A lysine set between a tyrosine and a phenylalanine stands out near the C-terminal end of the target, a CPCC family cysteine-rich protein from Ruminococcus. Its side chain offers both a hydrocarbon stem and a positively charged tip.

Target sequence: MVLFLKRKCPCCGCKTLNTENNSMYEICPVCFWEYDPIQNDNPNYSGGANSISLFDAIHNYQKYGAISKEYISFVRNPYKFEK

Starting antibody Fv: VH: QVQLPESGPRLVKPSETLSLTCSVSGESVTSPYIFWTWIRQHPGKGLEWIGNIDHEEDTDYSPSLKTRLTISIDTSKNQFYLRLNSATAADTAVYYCARDAPPIIGGEPAGRSIDVWGQGTTVTVSS VL: DIVMTQSPLSLPVTPGEPASISCRSSQSVQHNPDISDLDWYLQKPGQSPQLLIYLASNRFSGVPDRFSGSGSGTYFTLKISRVEAEDVGVYYCMQNYDTPSTFGQGTKVEIK

Predicted complex (target, then binder):
Amino acid sequence: MVLFLKRKCPCCGCKTLNTENNSMYEICPVCFWEYDPIQNDNPNYSGGANSISLFDAIHNYQKYGAISKEYISFVRNPYKFEK
Amino acid sequence: QVQLPESGPRLVKPSETLSLTCSVSGESVTSPYIFWTWIRQHPGKGLEWIGNIDHEEDTDYSPSLKTRLTISIDTSKNQFYLRLNSATAADTAVYYCARDAPPIIGGEPAGRSIDVWGQGTTVTVSS
Amino acid sequence: DIVMTQSPLSLPVTPGEPASISCRSSQSVQHNPDISDLDWYLQKPGQSPQLLIYLASNRFSGVPDRFSGSGSGTYFTLKISRVEAEDVGVYYCMQNYDTPSTFGQGTKVEIK
């Protein structure tokens, strides 16, 4: 049985991130965005855990299915419970 | 331990609404990640997925039934429901409610599988 | 819709012999290299279906180890290493990858 509630990834909106530690840099398996509290609070900032900003990653996800073209092969389609 | 008895009228007249109840015990219908599901089986035929509802009341419906189909949930009674309008003889079947939940693989939820089925209830649509 | 095609549709078996059932999907049901959303169910005579194998190859709790599943993507196989009388019934594959979820036509396994 599922034991943990998941929270939404700020890039793709899928419930893929663990709720227990917001300070942990966790990579979303659906879009490849690495959660970064600084980039979450400053979505135009491009120098954190991700080389691109959150806003740019959101646009890339909508276009390619990942935060950039180079990561398309590292991600997966979301499960139904993640949507 | 989870049990899913179906209930409702066994005989429905053509053009009337087929209405069924699934009473969930051993788990709350509001459990996250669970898709509370209806499946049917026509006489002598295979299984047909009808649709489901989750704890946020988001629904998915079979395209062939979508225009006649409503699935709803009542958290106070711990039940979920099937309503199929404008019944015809083609809706005669055994109806199952089911629990569709992600299995745990390597400590993480993945995919979705039906791990609990109700006993099934036969509904006949006939004059 | 993803169409699931089972073969054979009827499978008479001799107890103690192996059995094999195939399932083919019209599209990939694979989330990643390790996870395909393909299940196998058994409906014994007069009973509700029951889960045997989930995510292509994982045996559900209480299912004997003579049952095994394999495959990925679009082609999947269920094997019974030594058929027993209690294994008779109709076997269904199902994909839960995409909406609507869809079942194969069923394979009726019976003792000959």

Numbering runs sequentially along each chain, without an antibody numbering scheme. Every structure and every effect on binding here is a computer's judgment of a predicted interface, and none is measured. Each candidate is built from, and compared with, the best design so far, called the incumbent.

## Candidate 1: changes across three loops

Heavy-chain Tyr33→Gly, Pro109→Leu and Ser113→Ala, together with light-chain Ile35→Gln, are predicted to impair binding. Neither this candidate nor the starting antibody can be placed reliably on the target, so contacts cannot explain the difference. The starting design remains the incumbent.

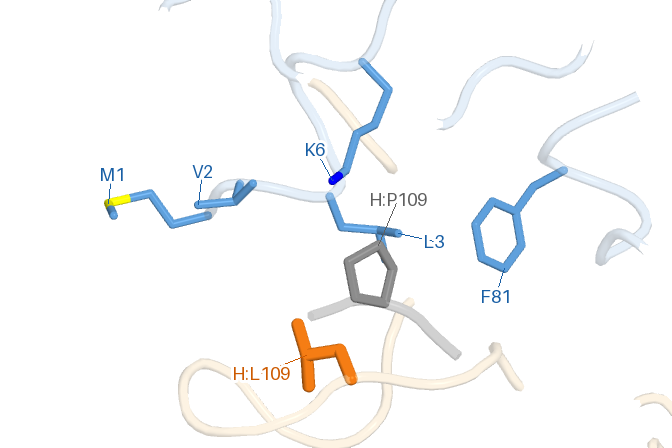
Heavy-chain Pro109→Leu, with the old side chain in gray, the new one in orange, and target residues including Leu3, Lys6 and Phe81 in blue. Here and below, any dashes link polar atoms that lie close in one sampled model; the text counts only contacts that most of the models share.

## Candidate 2: heavy-chain position 109

With heavy-chain Pro109→Val alone, computed binding goes down. Proline restricts the backbone, so replacing it may alter the shape of CDR-H3, but there is again no dependable model of the complex to check this against. Proline stays.

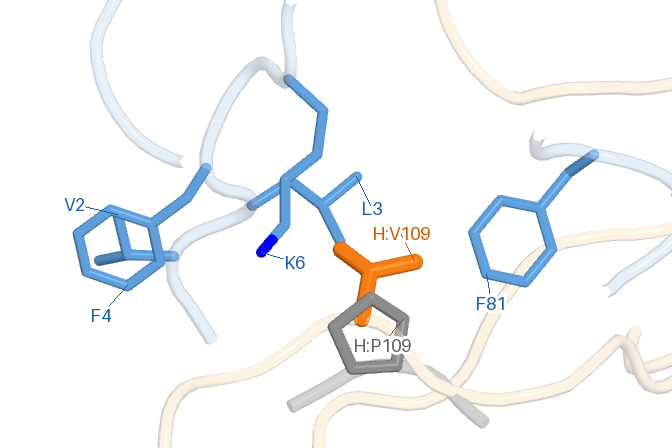
Heavy-chain Pro109→Val, shown with target residues including Phe4, Lys6 and Phe81.

## Candidate 3: the first loop of each chain

Combining heavy-chain Phe35→Glu with light-chain His31→Tyr gives a design that outperforms the incumbent in silico. A well-defined complex now emerges. Heavy-chain Glu35 lies against target Lys80 and forms a salt bridge with it, while light-chain Tyr31 rests on target Tyr79.

An acid for the lysine and a larger ring for its aromatic neighbor are both plausible gains, though their contributions cannot be separated. Both changes are carried forward.

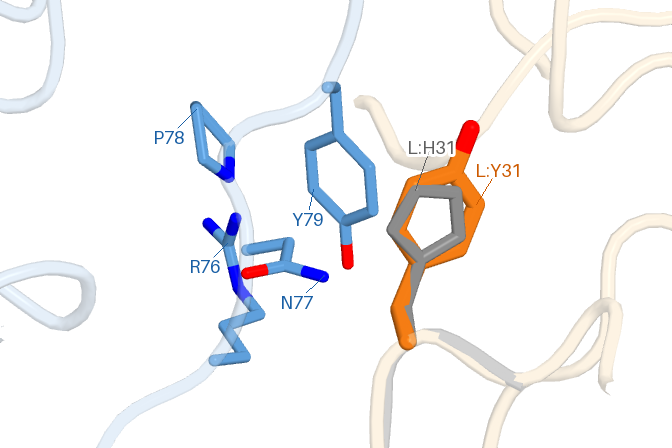
Light-chain His31→Tyr beside target Arg76, Asn77, Pro78 and Tyr79.

## Candidate 4: leucine in CDR-H1

Heavy-chain Tyr33→Leu leaves computed binding about the same. The tyrosine hydrogen-bonds to the backbone of target Phe4 and Lys6 and presses against Phe4, Leu5 and Phe81. Leucine keeps only the Phe81 contact, which suggests that a suitably shaped hydrophobic side chain does much of this position's work. The incumbent retains tyrosine.

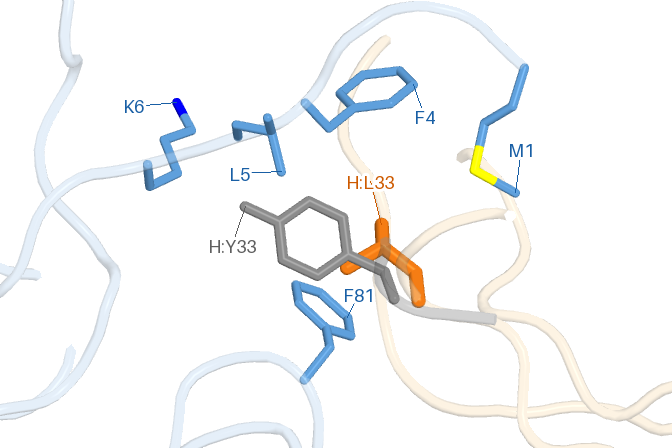
Heavy-chain Tyr33→Leu with target residues including Phe4, Leu5, Lys6 and Phe81.

## Candidate 5: two prolines and two tyrosines

Heavy-chain Pro32→Leu, Tyr33→Leu and Pro109→Gln, plus light-chain Tyr31→His, yield what is expected to be a far weaker binder. It has no reliable placement and is dropped.

In the incumbent, heavy-chain Pro32 makes no consistent contact, but Pro109 nestles against target Phe4, Lys6 and Phe81, and light-chain Tyr31 meets target Tyr79. Since heavy-chain Leu33 is tolerated alone, the other changes or their combination probably account for the loss.

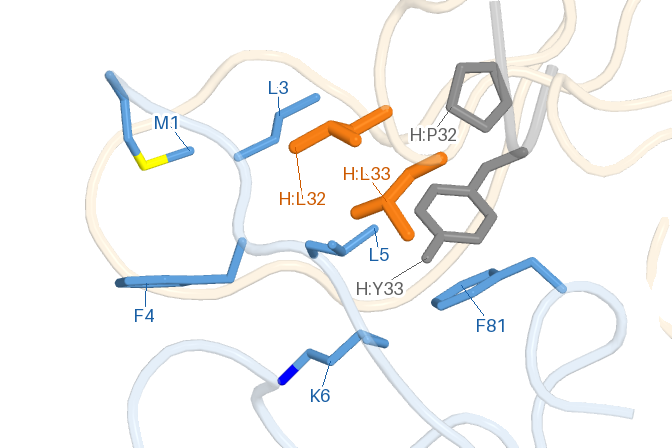
Heavy-chain Tyr33→Leu and Pro32→Leu with target residues including Leu3, Phe4 and Phe81.

## Candidate 6: two phenylalanines

After heavy-chain Gly111→Phe and light-chain Ile35→Phe, computed binding goes down sharply. The glycine only grazes target Tyr79 and Phe81, and the isoleucine brushes Tyr79. With the rings added, the complex becomes uncertain. A light contact need not mean spare room: crowding is one possible cause, and the loss of glycine's backbone freedom is another. Neither change is kept.

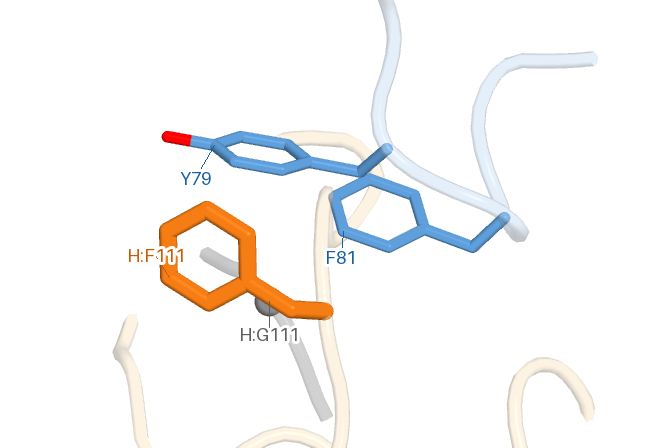
Heavy-chain Gly111→Phe, overlaid on the incumbent's pose beside target Tyr79 and Phe81.

## Candidate 7: trimming the light chain

The candidate with light-chain Ile35→Val and Tyr97→Phe underperforms badly in silico. In the incumbent, Ile35 skims target Tyr79 and Tyr97 hydrogen-bonds to target Asn77. The changes remove just a methyl group and a hydroxyl, yet no trustworthy binding arrangement remains. The contacts do not readily explain so large a drop, and the incumbent stands.

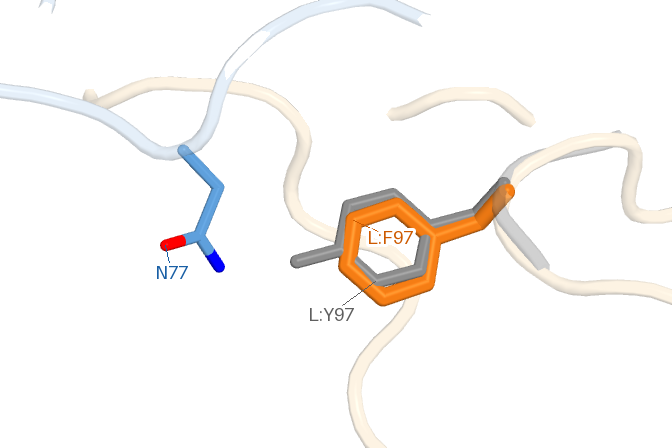
Light-chain Tyr97→Phe, superimposed on the incumbent's pose next to target Asn77.

## Candidate 8: charges and rings

Heavy-chain Pro32→Ala, Tyr33→Asp and Arg112→Gln, with light-chain Tyr97→Phe, are predicted to impair binding. Heavy-chain position 32 still has no lasting contact, and Asp33 keeps only target Phe81, a poor partner for a charged group. Heavy-chain Gln112 lies against target Lys80 without arginine's repelling charge. Light-chain Phe97 trades the hydrogen bond to target Asn77 for packing.

Light-chain Tyr31 gains contact with target Asn77 and Pro78. Target Lys80 acquires a hydrogen bond with light-chain Asn96 but loses its salt bridges to heavy-chain Glu35 and Asp60. The losses apparently outweigh the gains, and the candidate is set aside.

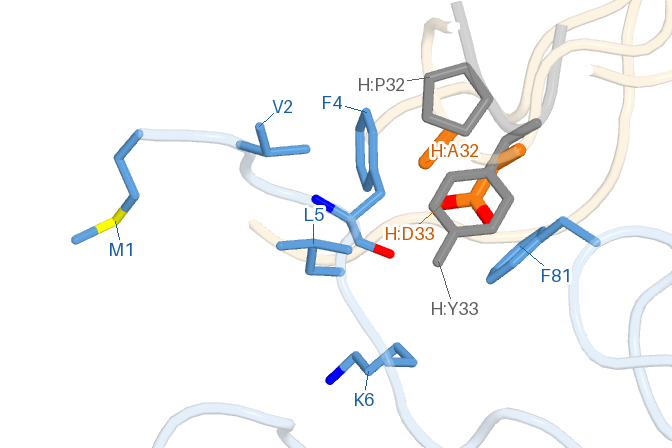
Heavy-chain Tyr33→Asp and Pro32→Ala with target residues including Phe4, Lys6 and Phe81.

## Candidate 9: CDR-H1, CDR-H3 and CDR-L1

With heavy-chain Tyr33→Phe, Glu108→Thr and Pro109→Met, and light-chain Asn32→Asp, the antibody is expected to be a much weaker binder. The heavy-chain changes remove a hydroxyl that can bond to the target backbone, the acid paired with target Lys6, and the proline lying against Phe4, Lys6 and Phe81. Light-chain Asn32 has only glancing contact with target Arg76 in the incumbent. The new complex is too uncertain to single out a cause, and nothing carries forward.

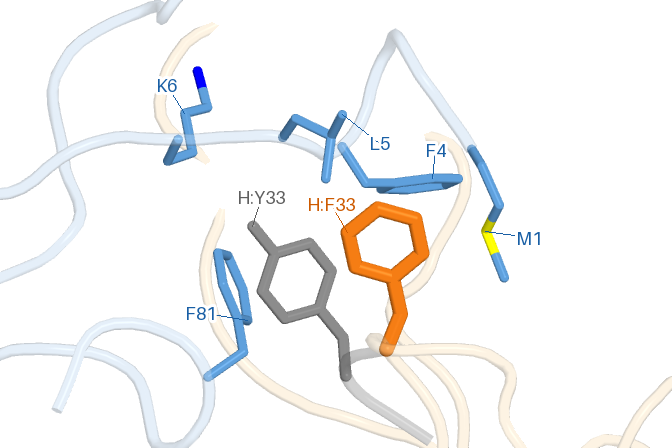
Heavy-chain Tyr33→Phe, overlaid on the incumbent's pose with target residues including Phe4, Lys6 and Phe81.

## Candidate 10: heavy-chain position 110

Heavy-chain Ala110→Val is predicted to improve binding. Both side chains sit against target Tyr79, and valine's extra methyl groups probably cover the ring better.

Other contacts adjust too. Light-chain Gln30 and Tyr31 gain backbone hydrogen bonds with target Asn77, while heavy-chain Tyr33 picks up target Leu3 and gives up its bond to the Lys6 backbone. As the only change, valine earns the credit, and this design becomes the incumbent.

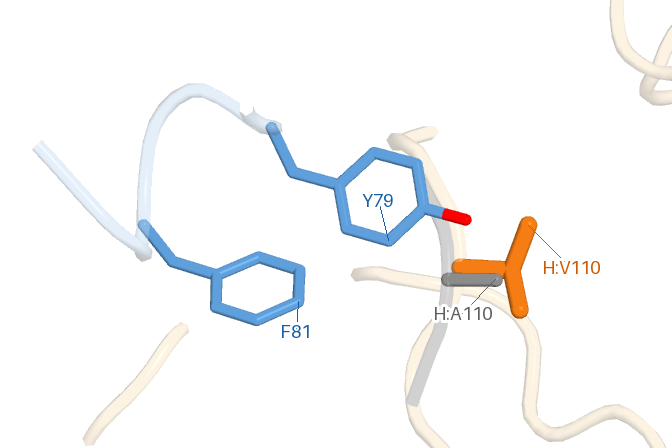
Heavy-chain Ala110→Val beside target Tyr79 and Phe81.

## Candidate 11: valine in CDR-H1

Heavy-chain Tyr33→Val underperforms in silico. Valine touches target Phe4 and Phe81, but lacks tyrosine's contact with Leu3 and its hydrogen bond to the Phe4 backbone. Heavy-chain Ile104 and Pro109 gain contact with target Phe4, while light-chain Gln30 loses its bond to target Asn77.

Leucine is tolerated here in an earlier background, so valine's short, branched shape may matter more than the missing hydroxyl. Tyrosine stays.

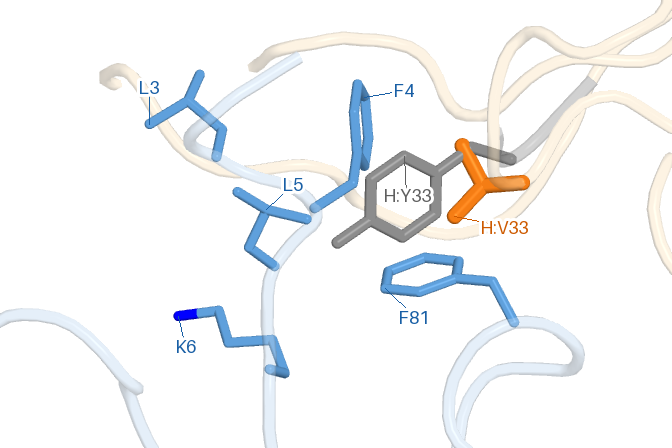
Heavy-chain Tyr33→Val with target residues including Leu3, Phe4 and Phe81.

## Candidate 12: polar residues in CDR-L1

Light-chain Tyr31→Glu and Ile35→Thr send computed binding steeply down. The incumbent's Tyr31 lies along target Asn77, Pro78 and Tyr79 and bonds to Asn77 backbone to backbone, whereas Ile35 just reaches Tyr79. Smaller, more polar replacements probably cover this stretch poorly. The candidate finds no convincing position on the target and is discarded.

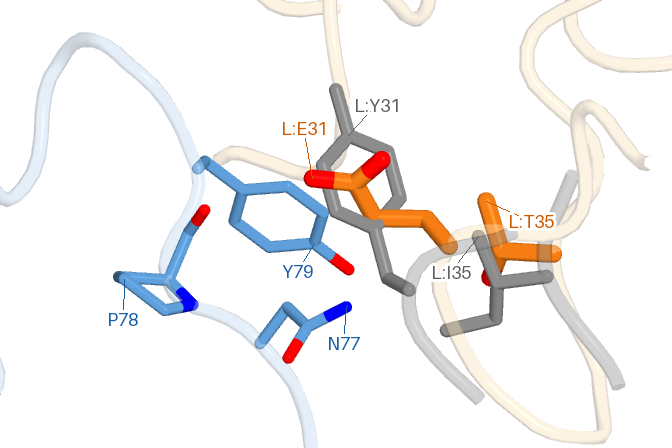
Light-chain Tyr31→Glu and Ile35→Thr with target Asn77, Pro78 and Tyr79.

## Candidate 13: two tyrosines

Heavy-chain Glu108→Tyr and light-chain Asn32→Tyr are predicted to impair binding severely. The first removes a salt bridge to target Lys6, and the second puts a bulky ring where asparagine now fits against target Arg76. Either could be costly, but the resulting complex is too poorly defined to say which. The incumbent is unchanged.

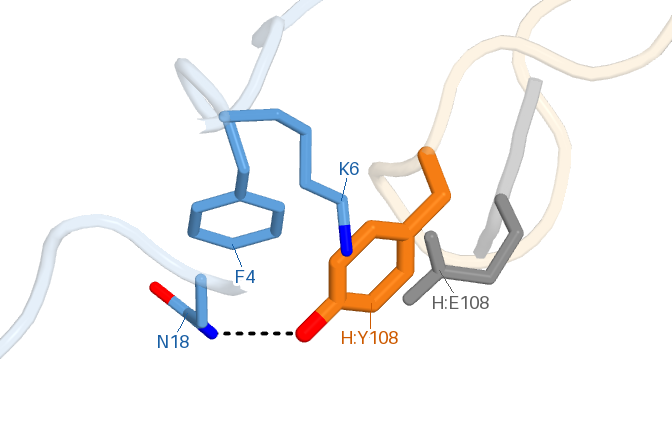
Heavy-chain Glu108→Tyr with target Phe4, Lys6 and Asn18.

## Candidate 14: polar residues in the heavy chain

A candidate carrying heavy-chain Tyr33→Asn, Gly107→Lys, Pro109→Gln and Arg112→Ser underperforms by a wide margin in silico. The antibody shifts on the target. Asn33 meets target Leu5 instead of Leu3, Phe4 and Phe81. Gln109 and Ser112 only graze target Phe81, and Lys107 brushes target Glu20, where glycine has no regular partner.

Target Lys80 loses its salt bridges to heavy-chain Glu35 and Asp60 and rests on heavy-chain Trp49. Heavy-chain Glu35 and Glu56 pair with target Lys15 and Lys8, respectively, which apparently fails to compensate. The changes are rejected.

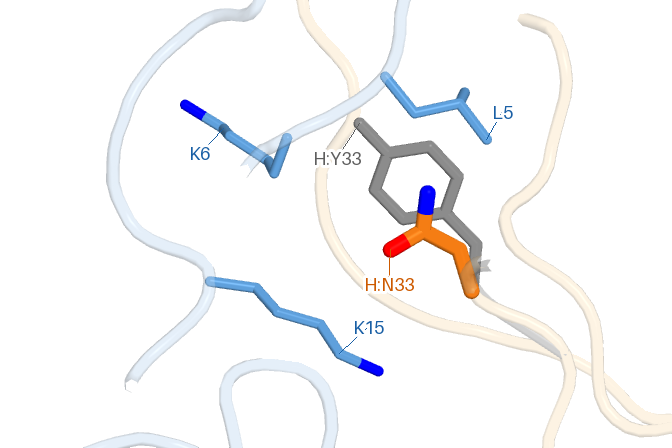
Heavy-chain Tyr33→Asn, with the incumbent laid onto the new pose near target Leu5, Lys6 and Lys15.

## Candidate 15: CDR-H1, CDR-H3 and CDR-L3

With heavy-chain Glu35→Phe and Arg112→Gln, and light-chain Asn96→Asp and Tyr97→Phe, computed binding goes up. Target Lys80 loses its salt bridges to heavy-chain Glu35 and Asp60 but pairs with light-chain Asp96, at a previously idle position. It also gains hydrogen bonds with light-chain Asp98 and Ser101.

The restored heavy-chain Phe35 lies against target Lys80 and Phe81, and Gln112, which touches them only lightly, removes a like charge near the lysine. Light-chain Phe97 rests against target Asn77 in place of a hydrogen bond. Farther out, heavy-chain Glu56 pairs with target Lys15, and light-chain Asn32 leaves target Arg76.

Candidate 8 shares the glutamine and the light-chain phenylalanine but leaves the lysine without a salt bridge. Relocating the acid may therefore be what makes this combination work, although no change is isolated. All four are kept.

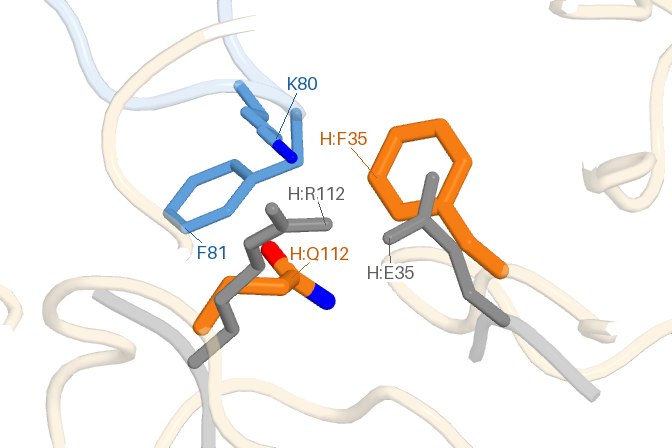
Heavy-chain Glu35→Phe and Arg112→Gln beside target Lys80 and Phe81.

## What the predictions favor

Candidate 15 is the best design overall and is expected to be a far stronger binder than the start. It carries heavy-chain Ala110→Val and Arg112→Gln, and light-chain His31→Tyr, Asn96→Asp and Tyr97→Phe.

Final sequence: VH: QVQLPESGPRLVKPSETLSLTCSVSGESVTSPYIFWTWIRQHPGKGLEWIGNIDHEEDTDYSPSLKTRLTISIDTSKNQFYLRLNSATAADTAVYYCARDAPPIIGGEPVGQSIDVWGQGTTVTVSS VL: DIVMTQSPLSLPVTPGEPASISCRSSQSVQYNPDISDLDWYLQKPGQSPQLLIYLASNRFSGVPDRFSGSGSGTYFTLKISRVEAEDVGVYYCMQDFDTPSTFGQGTKVEIK

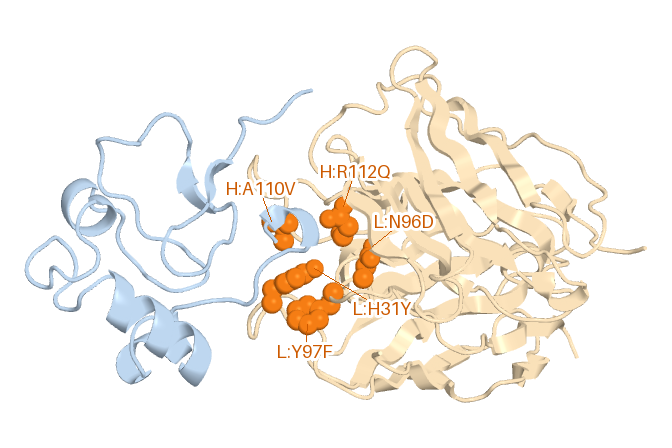
The final complex, with the target in pale blue, the antibody in pale orange, and side chains that differ from the start as orange spheres.

The predictions favor a binder that serves both parts of target Lys80. Its tip takes an acid and hydrogen-bond partners, here light-chain Asp96, Ser101 and the Asp98 backbone. Its stem suits a hydrophobic neighbor such as heavy-chain Phe35, and the best design has no competing positive charge at heavy-chain 112.

The flanking rings call for nonpolar cover: light-chain Tyr31 and heavy-chain Val110 on target Tyr79, and heavy-chain Tyr33, Phe35, Pro102 and Pro109 on target Phe81. Heavy-chain 33 does best with tyrosine or leucine. Backbone hydrogen bonds from CDR-L1 to target Asn77, and salt bridges from heavy-chain Glu56 and light-chain Asp98 to target Lys15 and Lys83, line the edges.

The predictions disfavor valine at heavy-chain 33 and every tested replacement of heavy-chain Pro109. With less certainty, because the changes come in groups, they also argue against leaving target Lys80 without an acid, replacing light-chain Tyr31, light-chain Ile35 or heavy-chain Glu108, and putting bulky rings at heavy-chain 111 or light-chain 32.